# Nanobody mutations at the strands and loops of a DUF35 protein

A tryptophan, set in a strand just after a valine and a glycine, marked the site addressed here on a bacterial DUF35 domain-containing protein. Around it lay aliphatic side chains, tyrosines and several arginines. The binder was a 118-residue nanobody, numbered sequentially along its chain rather than by an antibody scheme. All structures and all effects on binding were computed predictions, not measurements.

Target sequence: MDRHPHPESREAVSREETTLRVPFLLDVEYRYAVGQYGRRFFTELRDHARLMGVRCPECERVYVPPRPVCGICYHELHEWVEVGPEGTIVGWTVVRIPFIDPMTGEQRPVPYGFAIIRLDGAATSLYHFLDETDERKIRVGQRVRAVFREKREGSLRDILHFRLLEE

Starting nanobody: QVQLVESGGGLVQPGGSLRLSCVDSRSISSNVLMNWYRQAPGKERELVAALLDNGNANYADSVKGRFTISRDNAKNTVYLQMRDLKPEDTAVYYCNLILMEGGEEGPWGQGTQVTVSS

The two are predicted to dock like this:
Amino acid sequence: MDRHPHPESREAVSREETTLRVPFLLDVEYRYAVGQYGRRFFTELRDHARLMGVRCPECERVYVPPRPVCGICYHELHEWVEVGPEGTIVGWTVVRIPFIDPMTGEQRPVPYGFAIIRLDGAATSLYHFLDETDERKIRVGQRVRAVFREKREGSLRDILHFRLLEE
Amino acid sequence: QVQLVESGGGLVQPGGSLRLSCVDSRSISSNVLMNWYRQAPGKERELVAALLDNGNANYADSVKGRFTISRDNAKNTVYLQMRDLKPEDTAVYYCNLILMEGGEEGPWGQGTQVTVSS
């Protein structure tokens, strides 16, 4: 994609379009598929419907999806902890312009809700779908819970969406 | 490494206005979610406003209509314009960011104190 490094081109203008980078971030699953950290994360999600992160022994930040090295302390990470399945919306939008999912080649029907969610216990946030599209019902700071598919295949799609919680 | 510096707080009477600033030390952080949080004495830190990279802004119900989040990418600065301030808005205000790659948040800064009292 970025084989032409002139950011003041038409590509730089496209970067400023109103499109949220929501489908782009779901691509992260593929990058973790071959490592031991990705393998365990997706196995735990597939087999047990639970979300796992890794904790830094020094700063205590918990990374989800898990990664081998702390981004702050550069310490190697070995302590696995469960995060969520509840979390808090830290940003959201309702997507109304169709976008082809780069991971699947599918086009999710619009409109759909999408959010940046900090799972309880995590120092990082995940991007995922909401079960709500009515903008009057979605608020930053709102509590949510992951809803897992019954048949899971070992990807972030094993989370069907995040459900808004009352109160 | 991320370093966020908040400023613009102070003492103000009810009904007054303040504009908070948050400077992002990284000059290329155009792909982030920028947030404002606040923490009143004895309370948990709460999310106040979020600015998505597409320009959409989200607000907590307690501040909707009174606070406006915005950014100036040329200055690597995010603003929180606060109007019609109330005593309940008294808190230390913090900015934060979430990197689109990996969802990492920067460390918390010192914050800036806003005190609303008659």
């Amino acid at each position: 994609m970025d084989r032409h490094p002139h950011p003041e081109s038409r590509e730089a203008v496209s970067r400023e379009e109103t499109t949220l980078r929501v489908p782009f971030l779901l691509d992260v699953e593929y990058r973790y598929a071959v490592g031991q950290y990705g393998r365990r994360f997706f196995t735990e999600l597939r087999d047990h419907a639970r979300l796992m992160g890794v904790r830094c022994p020094e700063c205590e930040r918990v990374y989800v999806p898990p990664r081998p090295v702390c981004g702050i302390c550069y310490h190697e990470l070995h302590e696995w902890v469960e995060v969520g399945p509840e979390g808090t919306i830290v940003g959201w939008t309702v997507v109304r312009i169709p976008f082809i999912d780069p991971m699947t080649g599918e086009q999710r029907p619009v409109p759909y809700g999408f959010a940046i969610i900090r799972l309880d216990g995590a120092a990082t946030s995940l991007y995922h779908f909401l079960d709500e599209t009515d903008e009057r019902k979605i608020r930053v700071g709102q509590r949510v819970r992951a809803v897992f598919r019954e048949k899971r295949e070992g990807s972030l799609r094993d989370i069907l969406h995040f459900r808004l919680l009352e109160e | 490494q991320v370093q966020l510096v908040e400023s613009g707080g102070g003492l103000v009477q009810p009904g007054g206005s303040l504009r908070l600033s948050c400077v992002d030390s990284r000059s290329i952080s155009s792909n982030v979610l920028m947030n404002w949080y606040r923490q009143a004495p004895g309370k948990e830190r709460e999310l106040v406003a979020a600015l998505l990279d597409n320009g959409n802004a989200n607000y907590a119900d307690s501040v909707k209509g009174r606070f406006t989040i915005s950014r100036d990418n040329a200055k690597n600065t995010v603003y929180l314009q606060m109007r019609d301030l109330k005593p309940e808005d008294t808190a230390v205000y913090y900015c934060n960011l979430i990197l689109m790659e990996g969802g990492e948040e920067g460390p918390w800064g010192q914050g800036t104190q806003v005190t609303v009292s008659s």

Each variant was built on the incumbent, the best design up to that point, and compared with it. Mutated positions always belong to the nanobody.

## CDR2 and the W92 strand

The first variant was A50->D/D53->S. In CDR2, A50 had grazed the target's V90, G91 and V140, while D53 had formed a salt bridge with target R21. The pair was predicted to weaken binding. The nanobody adopted a different pose, with D50 hydrogen-bonded to target T93 and S53 brushing target F99. Losing an ion pair and placing a charge beside nonpolar surface could each have contributed.

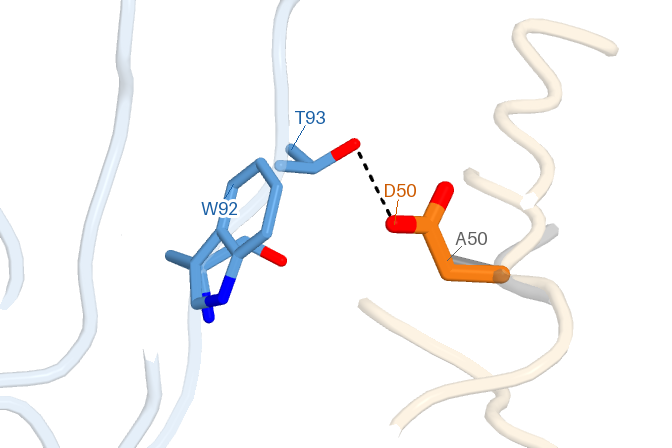
A50->D near target W92 and T93, with the old binder laid onto the new pose; close-ups show old side chains in gray, new ones in orange and target residues in blue. Only one of the repeated predictions is pictured each time, with dashes for its possible hydrogen bonds; only those that persist from model to model count as bonds in the text.

N58->A/Y59->L altered adjacent CDR2 residues. N58 had hydrogen-bonded to the backbone of target W92 and rested against W92 and V140, whereas Y59 had only skimmed V140. Predicted affinity fell sharply, and the variant could not be placed reliably. Alanine has no side-chain group for that hydrogen bond, a plausible cause, although Y59 changed too.

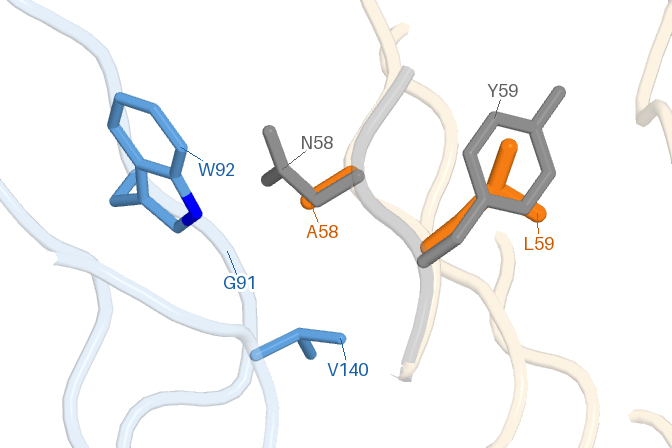
N58->A/Y59->L near target G91, W92 and V140, with the variant laid onto the earlier pose.

## CDR3 and CDR1 around V90

I98->V/G103->K changed CDR3, where I98 had lain against target V90 and S125, and G103 had made a backbone-to-backbone hydrogen bond with S125. Binding was predicted to weaken, with no dependable pose. Valine may have filled the space less well, or lysine may have disfavored the backbone shape that glycine allowed.

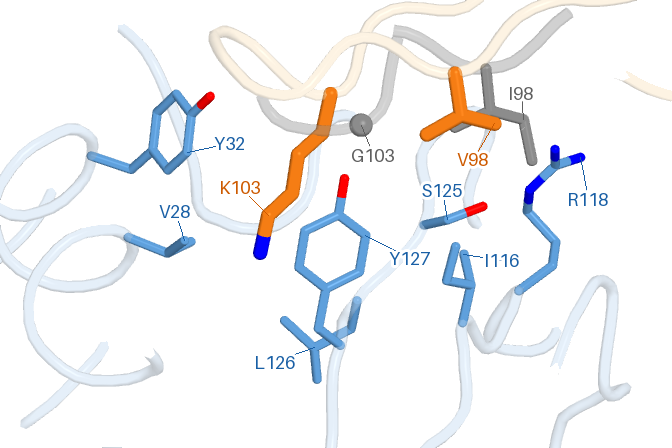
I98->V/G103->K near target I116, R118, S125 and Y127.

In N31->S/L52->F, the CDR1 asparagine had hydrogen-bonded to target R21, and the CDR2 leucine had sat against target G91. A large drop in predicted affinity followed, and the binding mode became uncertain. Serine might not reach R21, and a phenyl ring might crowd the strand.

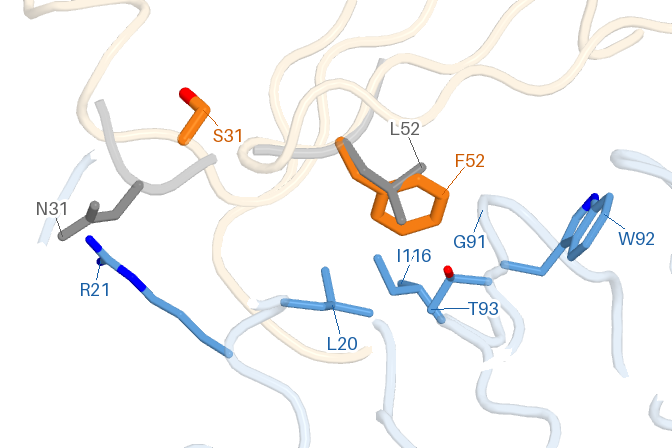
N31->S/L52->F near target R21, G91 and W92, with the variant laid onto the earlier pose.

## Polar and nonpolar contacts across the site

N58->D exchanged the amide bonded to the target's W92 backbone for a carboxylate of nearly the same shape. This mutation alone was predicted to weaken binding greatly, leaving no trustworthy pose. Aspartate lacks asparagine's side-chain hydrogen-bond donor and is costly to bury beside W92 and V140, so shape alone appeared insufficient.

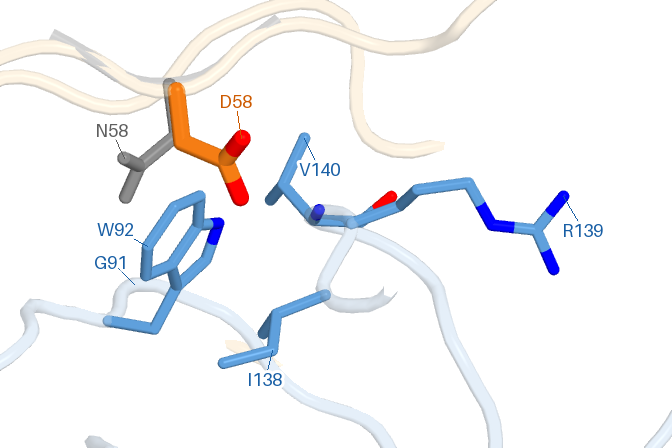
N58->D near target W92, R139 and V140, with the variant laid onto the earlier pose.

E105->A truncated a CDR3 glutamate that had formed a salt bridge with target R118 and, through its backbone, a hydrogen bond to target R61. Predicted affinity fell steeply, and no arrangement was well supported. Because alanine retains the backbone groups, the missing carboxylate was the likelier explanation.

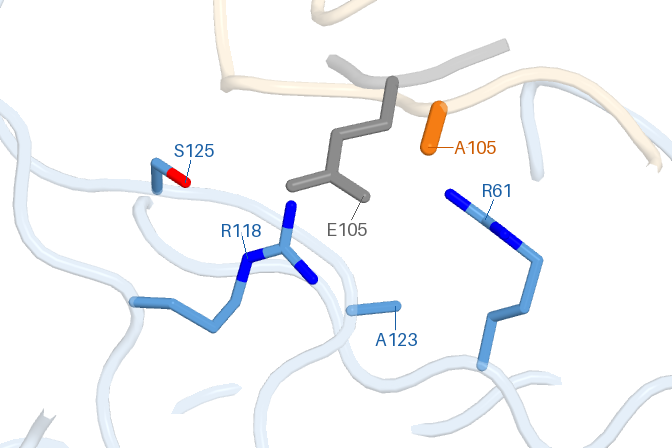
E105->A near target R61, R118, A123 and S125.

L33->D/N96->F paired a CDR1 leucine that had covered target V90 and I116 with a CDR3 asparagine lacking any persistent target contact. The variant was predicted to bind far more weakly and had no reliable placement. A carboxylate is poorly suited to two aliphatic partners, but the added bulk at position 96 may also have mattered.

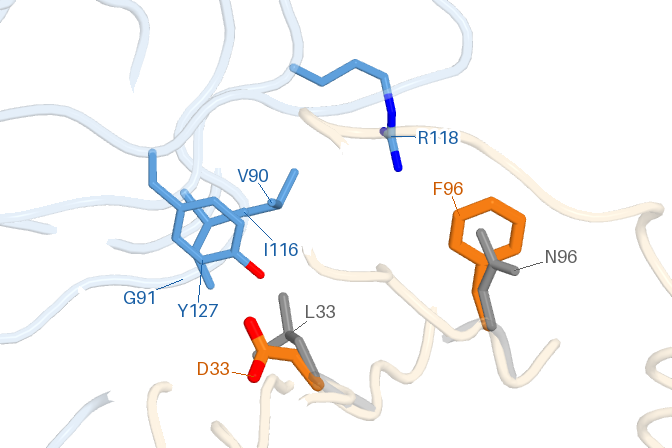
L33->D/N96->F near target V90, I116 and R118, with the variant laid onto the earlier pose.

N58->L put a nonpolar side chain of similar size where asparagine had met target W92 and V140. Again predicted affinity dropped heavily, and the pose was unresolved. Leucine could in principle pack there but cannot hydrogen-bond to the W92 backbone, suggesting that packing was no substitute for the amide.

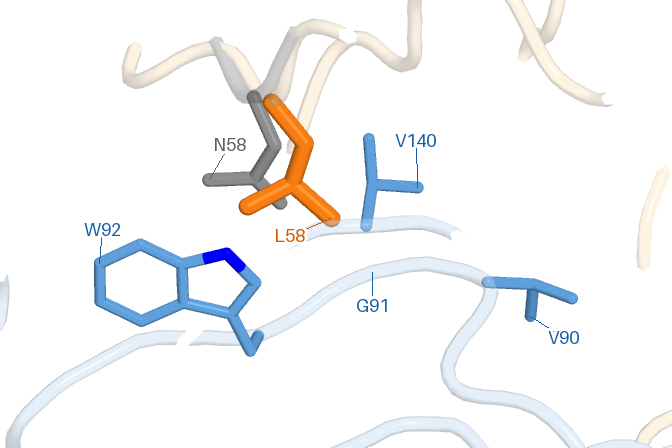
N58->L near target V90, W92 and V140, with the variant laid onto the earlier pose.

## CDR3 from V90 to R61

I98->L/E101->D made two conservative exchanges. I98 had contacted target V90 and S125, and E101 had no lasting partner. Together they were predicted to weaken binding severely, with no credible pose. Isoleucine's branching may have mattered for fit or loop shape, though an effect of the shorter acid could not be excluded.

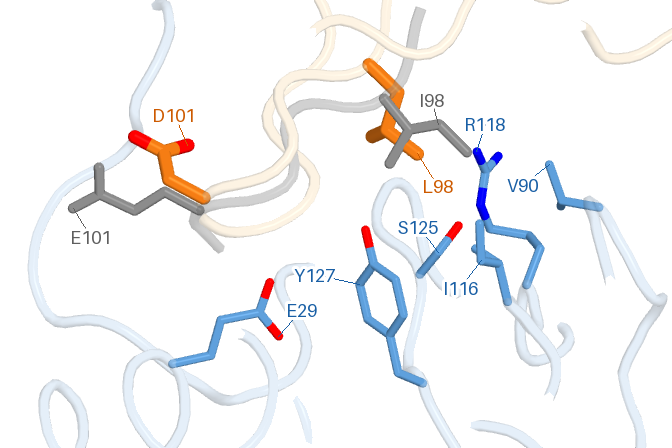
I98->L/E101->D near target E29, V90, I116 and S125.

Y59->S/I98->D removed both the tyrosine's light touch on target V140 and the isoleucine's packing with V90 and S125. Predicted affinity fell a long way, and the complex could not be modelled with confidence. A charge against V90 was a likely liability, but it was not separated from the loss of the ring.

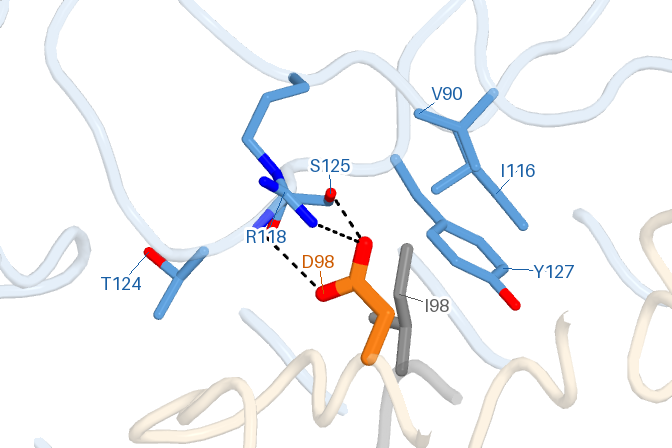
I98->D near target V90, I116, R118 and S125.

G106->L added a side chain to a CDR3 glycine that had just reached target R61. This was predicted to strengthen binding, and the variant became the incumbent. L106 itself made no consistent target contact. Instead, nanobody E104, which had already met target Y63 and R67, gained a salt bridge with R61, and E105 gained a backbone-to-backbone hydrogen bond with target A123. Replacing a flexible glycine probably steadied the loop in a shape that presented both glutamates better.

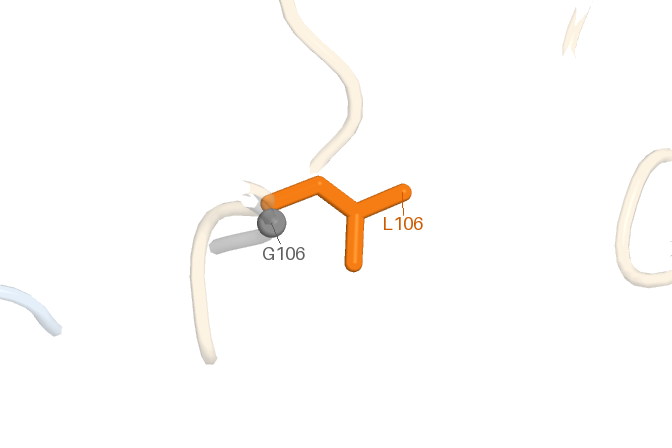
G106->L, with no target residue close enough to be drawn.

E101->K, made on the new incumbent, reversed the charge of a residue that had lightly touched target D27. Predicted affinity was essentially unchanged, and the mutation was not kept. K101 found no regular partner, consistent with a peripheral position where charge mattered little.

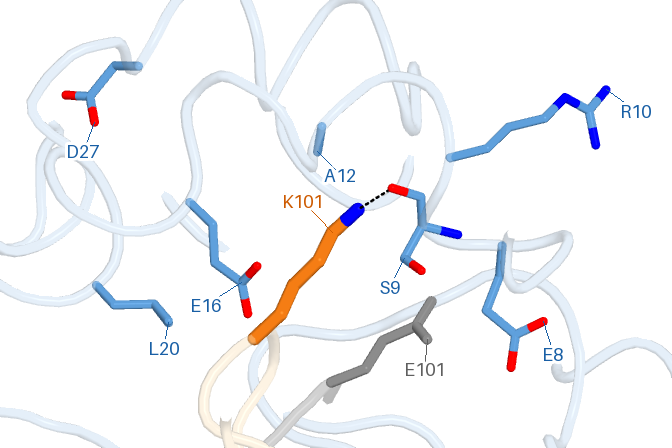
E101->K near target R10, E16 and D27.

## The W92 strand and the CDR3 loop

L52->F/A57->T returned to CDR2. In the incumbent, L52 had leaned on target L20 and W92, while A57 had no stable contact. The variant was predicted to weaken binding substantially and lacked a convincing pose. Both variants containing F52 had now fared poorly, which suggested crowding by the ring, although each carried a second mutation.

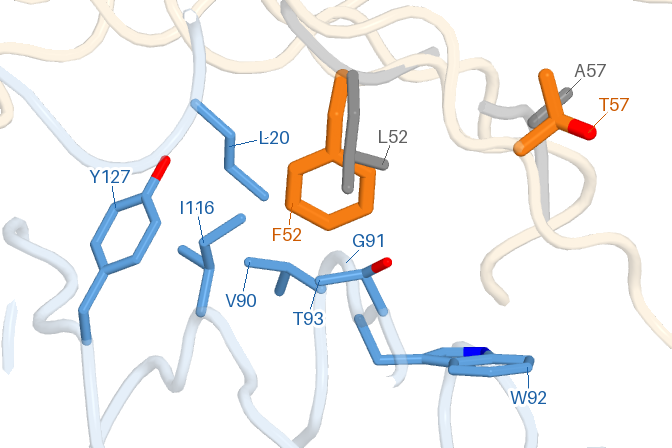
L52->F/A57->T near target L20, W92 and T93, with the variant laid onto the earlier pose.

I98->P replaced only the isoleucine lying against target V90. The fall in predicted affinity was large, and docking was uncertain. Proline offers less reach, removes a backbone NH and restricts the chain, so both packing and the course of CDR3 may have suffered.

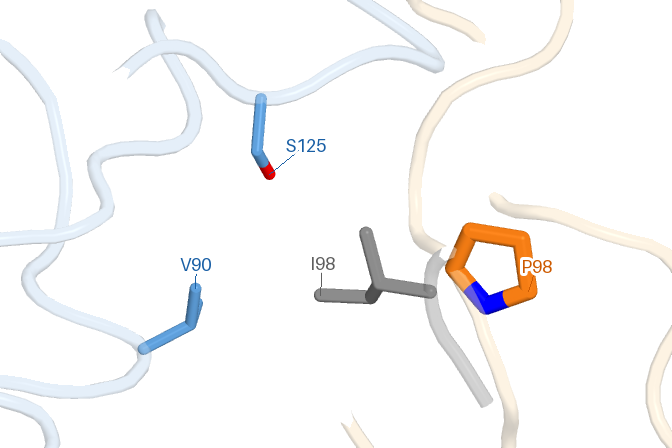
I98->P near target V90 and S125, with the variant laid onto the earlier pose.

N58->Y/E104->V changed two well-connected residues. N58 had kept its contacts with target W92 and V140. E104 had formed salt bridges with target R61 and R67, hydrogen-bonded to Y63, and packed against Y63 and T124. Binding was predicted to be much weaker, and no pose could be trusted. Tyrosine was probably too large to mimic the amide, and valine cannot pair with arginine; either could have accounted for the loss.

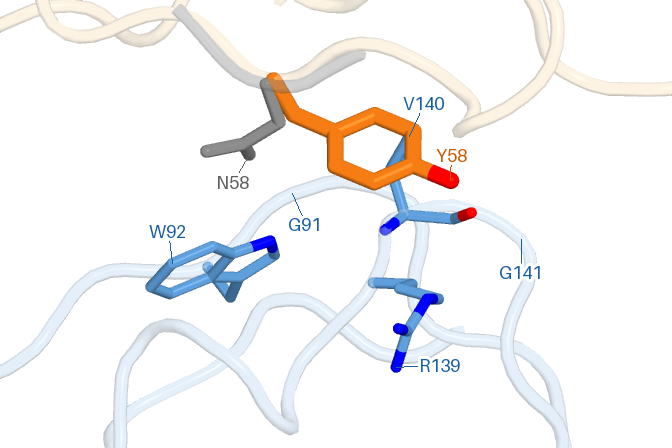
N58->Y near target W92, R139 and V140, with the variant laid onto the earlier pose.

I98->V/G103->A shortened the side chain on target V90 and added a methyl group to the glycine bonded to the target's S125 backbone. Predicted affinity fell markedly, without a well-defined complex. Position 103 might not tolerate even a small side chain, but both variants altering it also carried V98, so the cause remained ambiguous.

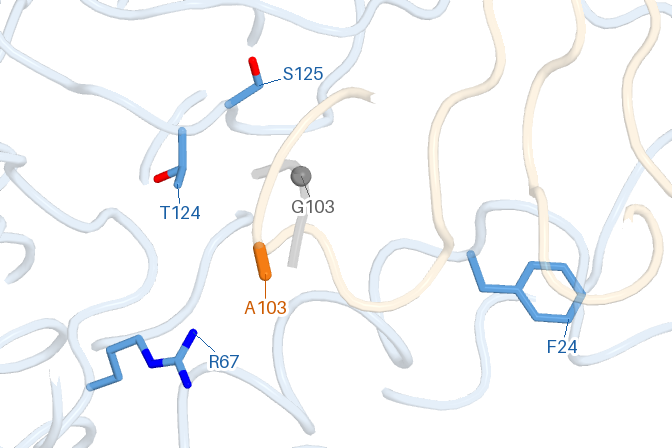
G103->A near target F24, R67, T124 and S125.

N96->L/M100->A involved an asparagine at the fringe of target R118 and a methionine resting on target F24. Predicted affinity rose, and this variant became the incumbent. L96 still only grazed R118, and A100 had no steady partner. Elsewhere, nanobody L47 gained packing with target G141, and E105 with A123. The mutated residues' own contacts did not explain the gain; a subtle reseating was possible, and neither mutation could be credited alone.

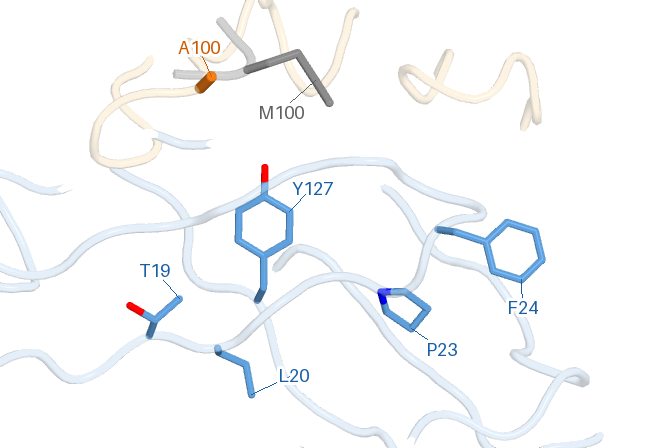
M100->A near target L20, P23, F24 and Y127.

## The assembled interface

The best design carried N96->L/M100->A/G106->L. Its predicted affinity was far above that of the starting nanobody, and its interface was modelled with confidence.

Final nanobody: QVQLVESGGGLVQPGGSLRLSCVDSRSISSNVLMNWYRQAPGKERELVAALLDNGNANYADSVKGRFTISRDNAKNTVYLQMRDLKPEDTAVYYCLLILAEGGEELPWGQGTQVTVSS

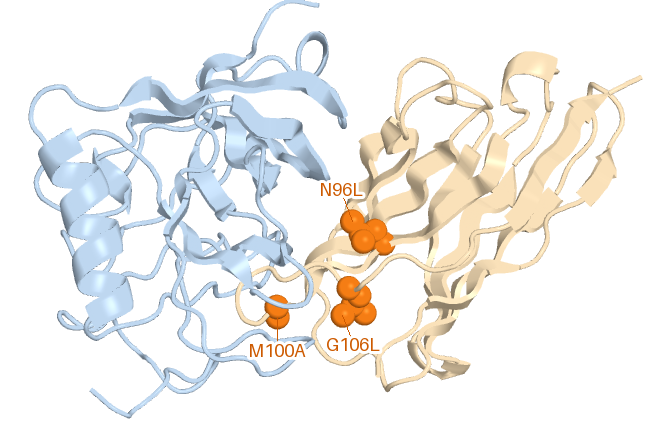
The final complex, with the target in pale blue, the nanobody in pale orange and side chains differing from the start as orange spheres.

The predictions favored aliphatic cover for target V90, supplied by nanobody L33, L47 and I98, with L33 extending to I116 and L47 to V140 and G141. At the target's W92 backbone they favored asparagine 58, for which neither an acid nor leucine could substitute. The target's arginines were met by acids: E105 at R118, E104 at R61 and R67, and D61 at R139, although only E105 was tested alone. Nanobody G103 and E105 bonded backbone to backbone with target S125 and A123. Nanobody N35, Y37 and P107, which were never varied, contacted the V90 backbone, R118 and I72, respectively.

The predictions argued against replacing N58 or I98 and against removing the E105 carboxylate. Less certainly, since the evidence came from paired mutations, they disfavored charge beside V90, a ring at position 52 and any side chain at 103. The predicted gains came from CDR3 positions with little or no direct contact in the final design, favoring mutations that left the main contact residues intact and appeared to improve how they were presented.